Student: How does a nanobody grip a site where acidic side chains and exposed backbone lie among hydrophobic patches?

Tutor: It has to cover the nonpolar surface while finding partners for the polar groups it buries. That is the problem on bacterial PurS, a subunit of phosphoribosylformylglycinamidine synthase. All structures and outcomes here are computed rather than measured, with a model's interface score judging each change.

Student: The target sequence is MARVVVDVMPKPEILDPQGQAVAKALPRLGFEGVTSVRQGKRFELEVDDAVDDATLAKIAETFLANPVIEDWVVRRVEP

The starting nanobody is QVQLQESGGGLVQAGDSLRLSCAASGRTDKIKTMGWFRQAPGKEREFVAGIINVNGSTHYADFVKGRFTISRDNVKNTVYLQMNSLKPEDTAVYYCAAGEGLGGAGSEAYFEYWGQGTQVTVSS

A model of the two together, with the target as the first chain:
């Protein structure tokens, strides 16, 4: 078994309402100096050792992310 | 260590074509994705094109609009950017970038290795 991490973030040009809401709230909570916030998803997969990079890329691109509005990256975690 | 060296930049006229090359050396077995970024004077560095090594899948920034093509020679560990129909707005330093992650991502954060850049200047 191998561990894989997939990070998914909104593309820079795409509105991120959850990140904007966090950024607006921080001054009211007493935190200064944060000028932007972007929120994303992290998926942690356990996969059979036989699962190859092409399959992982396809899972991320077709199922874990919406590639029209999100960027994604897959990394294998070294033991 | 992975090292990236760009070449092929220069001065051209609007409408011309130019081909950039980026040769990777060192621990190239770690590289899963390669791409190009550019930075115009007074602007932030922006994604241009990327290619995923395992399947050759390519991704382009919207401003490319079919004018640029990224390709890779796996034997030489070299990535190319063919730039056609160049405009003065394409004037920038072009950077080759490489990442250990698989991704169609256009963020700088996903790329661990960077070249020093090659200047492309497009005059009208």
């Amino acid at each position: 078994m191998a561990r894989v991490v997939v990070d998914v973030m909104p593309k820079p040009e795409i509105l991120d309402p959850q990140g904007q809401a966090v950024a607006k709230a921080l001054p009211r909570l007493g935190f200064e100096g944060v000028t932007s916030v972007r929120q994303g998803k992290r998926f942690e997969l356990e996969v059979d050792d036989a699962v190859d990079d092409a399959t992982l890329a396809k899972i991320a691109e077709t199922f874990l992310a919406n590639p029209v509005i999100e960027d994604w990256v897959v990394r294998r975690v070294e033991p | 260590q992975v090292q990236l060296q760009e070449s092929g930049g220069g001065l051209v006229q609007a409408g011309d074509s130019l081909r950039l090359s980026c040769a990777a050396s060192g621990r190239t077995d770690k590289i899963k994705t390669m791409g190009w970024f550019r930075q115009a004077p007074g602007k932030e560095r922006e994604f241009v094109a990327g290619i995923i090594n395992v399947n050759g899948s390519t991704h382009y920034a919207d401003f490319v609009k079919g004018r640029f093509t990224i390709s890779r020679d796996n034997v030489k560990n070299t990535v190319y950017l063919q730039m056609n129909s160049l405009k003065p707005e394409d004037t920038a330093v072009y950077y080759c970038a490489a990442g250990e992650g698989l991704g169609g991502a256009g963020s700088e954060a996903y790329f661990e290795y960077w070249g020093q850049g090659t200047q492309v200047t497009v005059s009208s």

Where do they meet?

Tutor: Numbering runs sequentially along each chain, with no antibody scheme. The site spans a target helix carrying D53, A54, A57 and E61, and a strand running from E70 to R76. From the binder's CDR3, L102 lies against D53 and pairs backbones with V74, A105 touches D71, Y110 rests on V73, and E112 forms a salt bridge with R75. In CDR2, I52 meets the target's W72 and V54 meets the helix. K32 in CDR1 pairs with the target's D53.

Student: What does G101Y in CDR3 do?

Tutor: It is level with the start by the score, so it is not kept. Glycine only grazes the target's V73, V74 and R75, while tyrosine settles against V73. Two contacts with the helix appear, but the binder's E112 loses its salt bridge, so gains and losses may cancel.

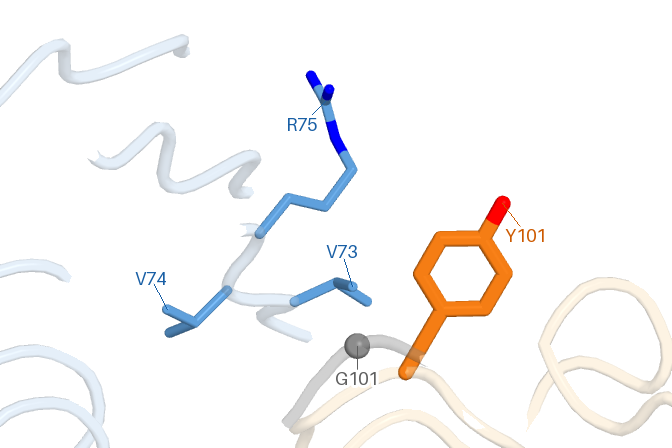
G101Y beside target V73, V74 and R75, with the old side chain gray, the new one orange and target residues blue. Here and below, any dashes link polar atoms that lie close in one sampled model; the text follows the consensus of the predictions, so the two can differ.

Student: And G104N, in the same loop?

Tutor: It comes out ahead in the prediction and becomes the best design so far. Glycine hardly reaches the target's D71 and W72. Asparagine lies against W72 and hydrogen-bonds to its backbone through both main chain and side chain, while the binder's L102 gains contact with A57. A small polar group plausibly suits the strand's exposed edge.

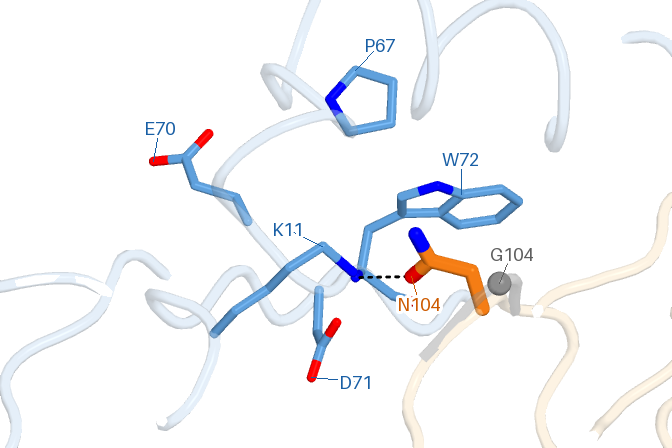
G104N with target E70, D71 and W72.

Student: What about Y110P, further along CDR3?

Tutor: That is inferior by the score and is dropped. Proline touches the target's V73 as tyrosine does. The binder's A109 gains a backbone hydrogen bond to R75, while its K32 nears the like-charged R76. These contacts give no clear explanation, though proline may constrain the loop awkwardly.

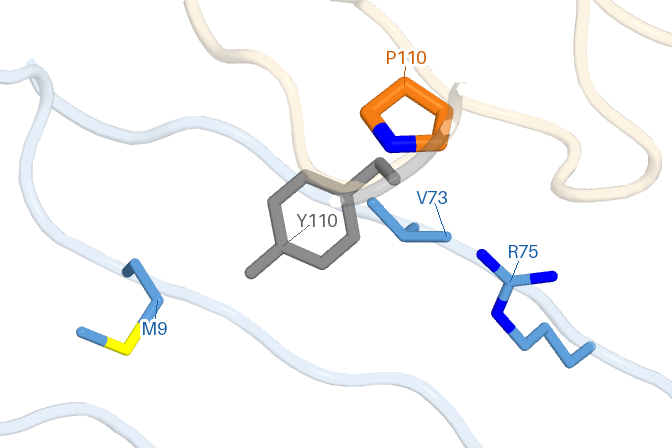
Y110P with target M9, V73 and R75.

Student: How does N104D compare?

Tutor: It comes out behind, so asparagine stays. Aspartate preserves the hydrogen bonds and packing with the target's W72, but puts a negative charge beside D71. With the shape nearly unchanged, repulsion is the likely cost.

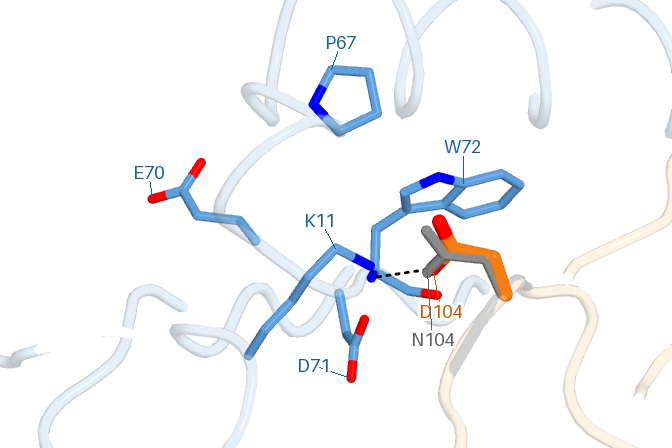
N104D with target E70, D71 and W72.

Student: What happens with L102K?

Tutor: It falls far behind in the prediction and is discarded. Leucine sits against the target's D53, A57 and V74, bridging helix and strand. With lysine, the model cannot place the binder reliably, so there are no new contacts to read. Presumably a charge is hard to bury there.

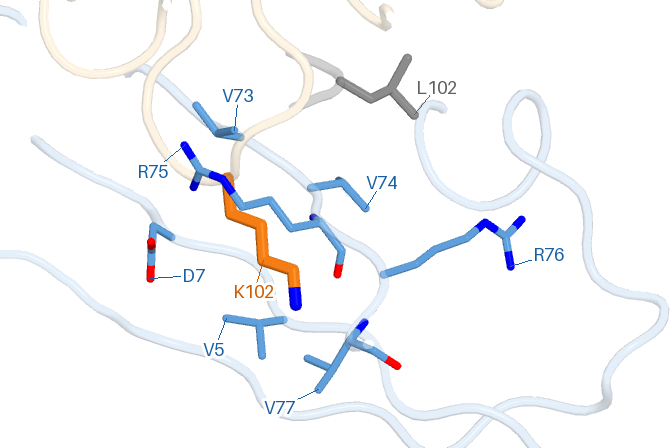
L102K laid onto the earlier design's pose, with target V73, V74, R75 and R76.

Student: And E112T, toward the end of CDR3?

Tutor: The score is about the same, and glutamate remains. In the best design so far, E112 only brushes the target's R75, and threonine makes no lasting contact. The starting salt bridge appears dispensable.

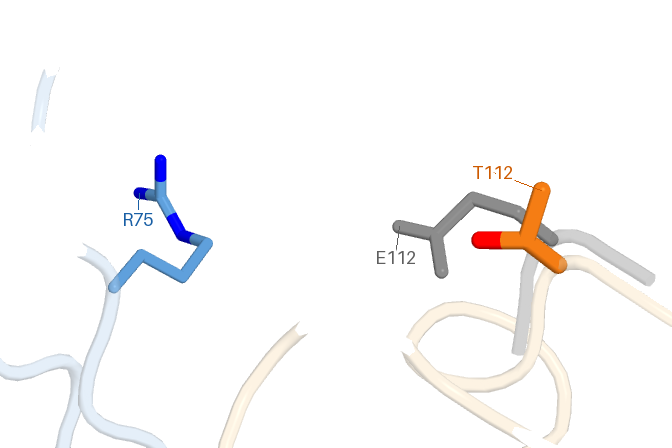
E112T with target R75.

Student: What does N55L do in CDR2?

Tutor: It ties in the prediction and is not adopted. Asparagine is just within reach of the target's A57, whereas leucine lies against both A54 and A57. Extra hydrophobic contact on this part of the helix brings no evident gain.

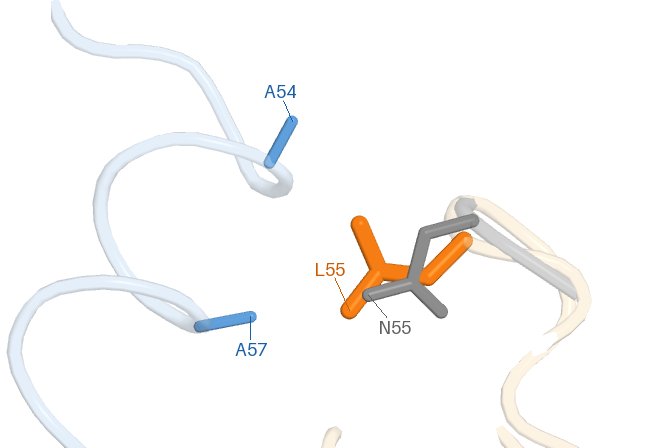
N55L with target A54 and A57.

Student: How does N53L+G101Y fare?

Tutor: The pair is superior by the score, and both substitutions are carried forward. The binder's position 53, in CDR2, has no stable target contact as either residue, while Y101 again turns a glancing touch into packing on the target's V73. The binder's N55 gains a hydrogen bond to E61, and its K32 presses against D53 while nearing R76.

L53 might reshape CDR2 indirectly. However, it has no round of its own, and G101Y alone was neutral in a different background, so the credit cannot be divided.

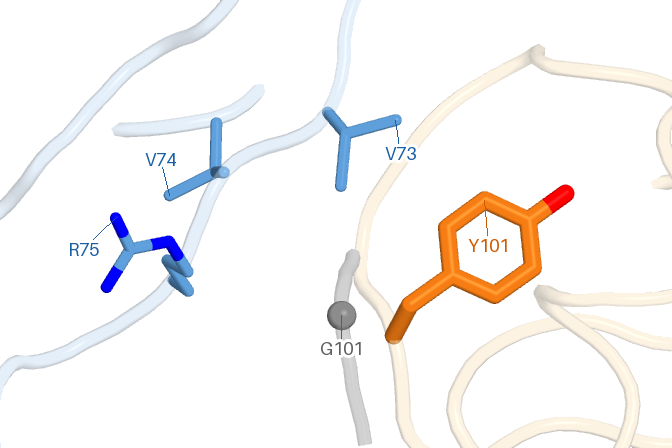
G101Y, one substitution of the pair, with target V73, V74 and R75.

Student: What about N104T?

Tutor: The prediction shows no real change, so N104 stays. Asparagine now hydrogen-bonds to the backbones of the target's E70 and W72. Threonine holds on to W72 and exchanges the E70 bond for one to D71, while the binder's V54 and A105 each lose a contact. Another small, neutral hydrogen-bonding residue seems able to serve.

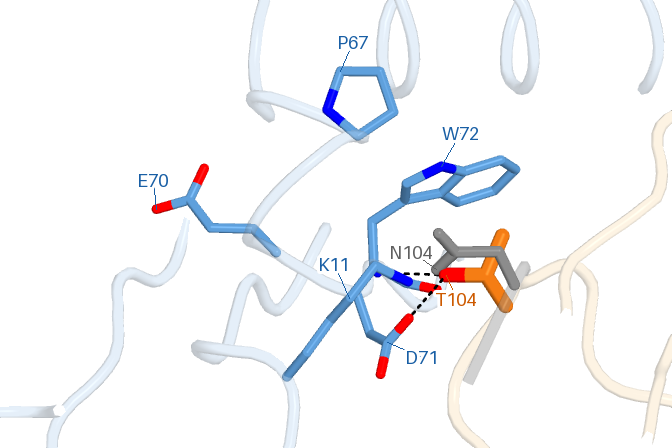
N104T with target E70, D71 and W72.

Student: And G103T, next door?

Tutor: This comes out ahead and is the new best design so far. Glycine skims the target's W72 and V73. Threonine hydrogen-bonds to the W72 backbone and nestles against V73, although the binder's K32 loses its packing on D53. A hydroxyl paired with a methyl probably suits a spot where polar backbone adjoins a hydrophobic side chain.

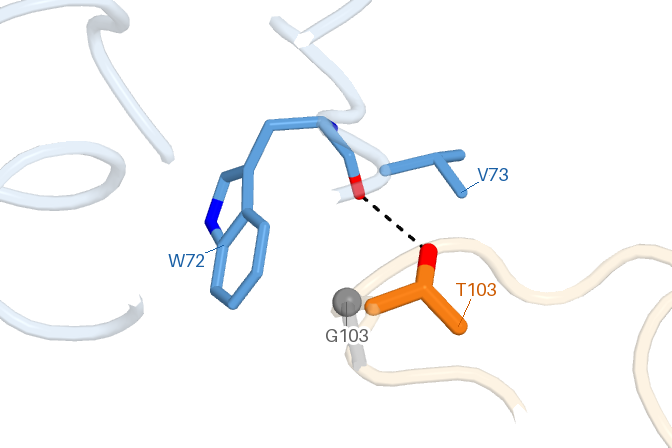
G103T with target W72 and V73.

Student: What comes of L102I+Y110N?

Tutor: Together they are inferior by the score, and neither is kept. Isoleucine retains the contacts with the target's D53, A57 and W72 and the backbone bond to V74, but no longer packs against V74. Asparagine at 110 scarcely reaches V73, where tyrosine rested. The binder's Y101 gains contact with R75, and its N55 loses the bond to E61. Poorer coverage of the two valines could explain the result, but either substitution might be responsible.

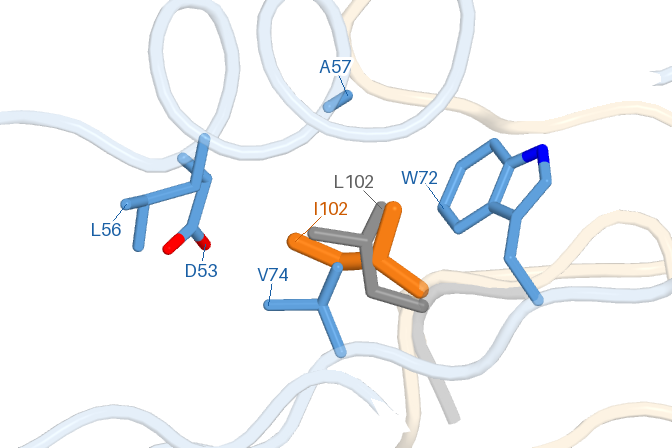
L102I, one substitution of the pair, with target D53, A57, W72 and V74.

Student: How about N104R?

Tutor: It lands far behind in the prediction, and asparagine is retained. Arginine forms a salt bridge with the target's E61 and keeps the main-chain bond to W72, but gives up asparagine's side-chain bonds to the E70 and W72 backbones. It also approaches the target's positive K11, and the binder's N55 and S57 both lose their bonds to E61. One salt bridge apparently cannot pay for that disruption.

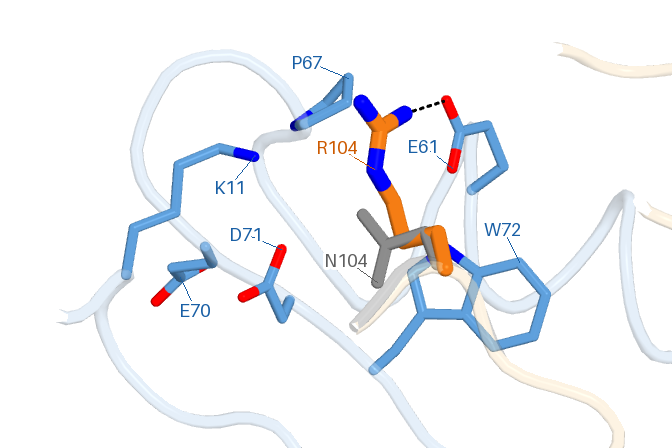
N104R with target K11, E61, E70, D71 and W72.

Student: And N55P+S57N in CDR2?

Tutor: That pair comes out behind and is set aside. The binder's N55 and S57 each hydrogen-bond to the target's E61. Proline touches the target's A54 instead, a contact that the binder's V54 loses, and N57 hardly meets E61. Losing both bonds is a plausible cause, though the two substitutions cannot be separated.

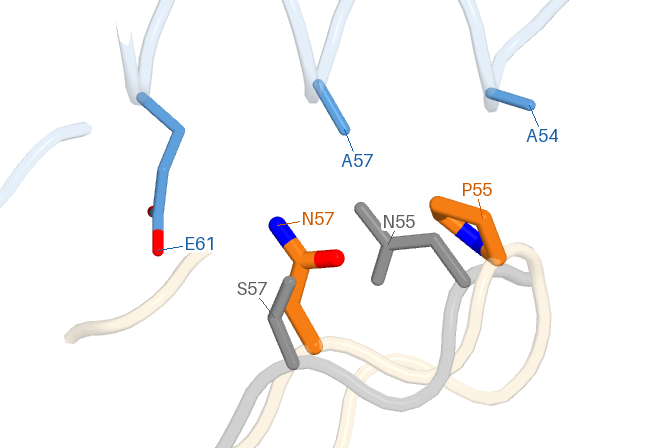
N55P+S57N with target A54, A57 and E61.

Student: What does Y110F do?

Tutor: It is about even by the score, so tyrosine stays. Both rings lie against the target's V73, which suggests that the hydroxyl contributes little.

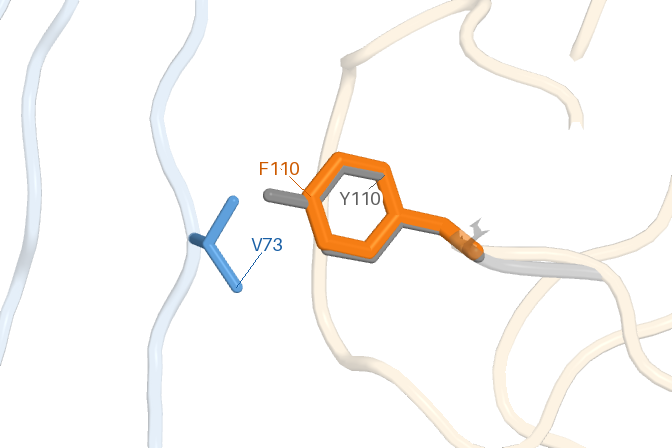
Y110F with target V73.

Student: And L102G?

Tutor: It is far inferior by the score and is not kept. Glycine preserves the backbone bond to the target's V74, but all of leucine's packing against D53, A57, W72 and V74 disappears. The binder's Y101 picks up R75, evidently without compensating. Together with the lysine result, this points to a need for hydrophobic bulk.

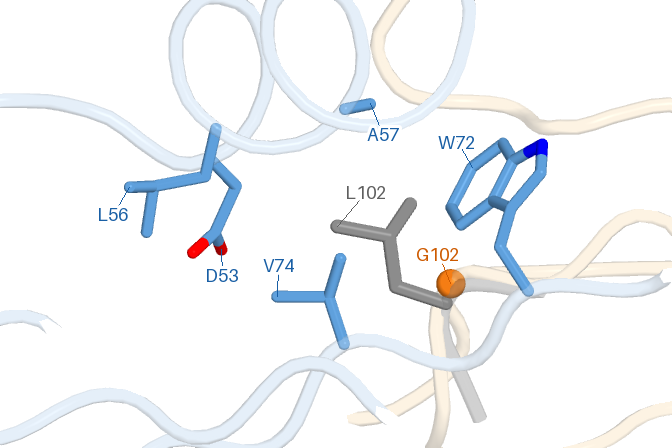
L102G with target D53, A57, W72 and V74.

Student: What about K30S in CDR1?

Tutor: The prediction is essentially unchanged, and lysine remains. Neither residue makes a persistent contact with the target. The binder's K32 is no longer close to R76, but easing that like-charge pairing brings no visible benefit.

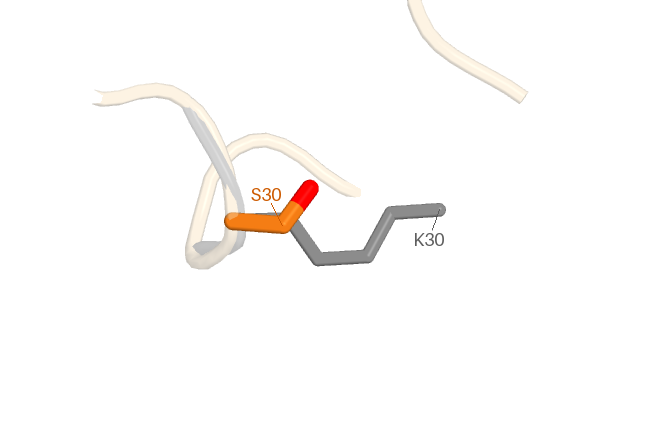
K30S, with no target residue close enough to be drawn.

Student: Which design is best overall?

Tutor: The one carrying N53L+G101Y+G103T+G104N. It comes out far ahead of the start, and its interface is predicted with confidence.

Its sequence is QVQLQESGGGLVQAGDSLRLSCAASGRTDKIKTMGWFRQAPGKEREFVAGIILVNGSTHYADFVKGRFTISRDNVKNTVYLQMNSLKPEDTAVYYCAAGEYLTNAGSEAYFEYWGQGTQVTVSS

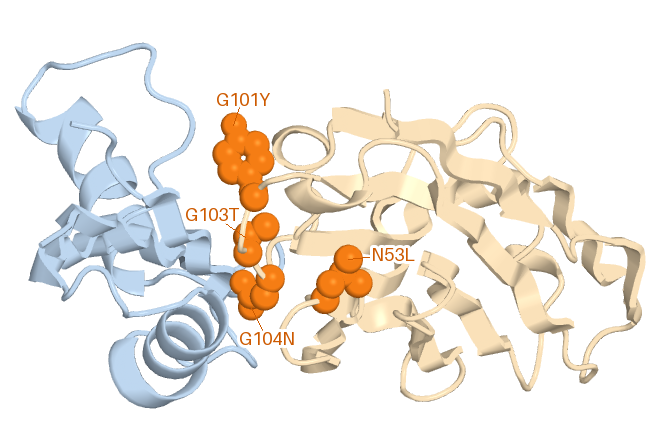
The whole final complex, with the target pale blue, the binder pale orange and side chains that differ from the start as orange spheres.

Student: So what does this target want from a binder?

Tutor: The predictions favor a CDR3 that runs along the target's strand from E70 to V74. Binder position 102 needs a hydrophobic side chain, with leucine the best of those tried, to fill the space between helix and strand. Positions 103 and 104 favor small, neutral residues that hydrogen-bond to the target's backbone: threonine at 103, and asparagine or threonine at 104. Either tyrosine or phenylalanine at 110 covers the target's V73.

Around that core, the favored design has L53 and Y101, supported only as a pair. Its N55 and S57 bond to the target's E61, and its K32 pairs with D53. Binder positions 30 and 112 look tolerant. The predictions argue against lysine or glycine at 102, aspartate or arginine at 104, proline at 110, and changes that cost both hydrogen bonds to E61.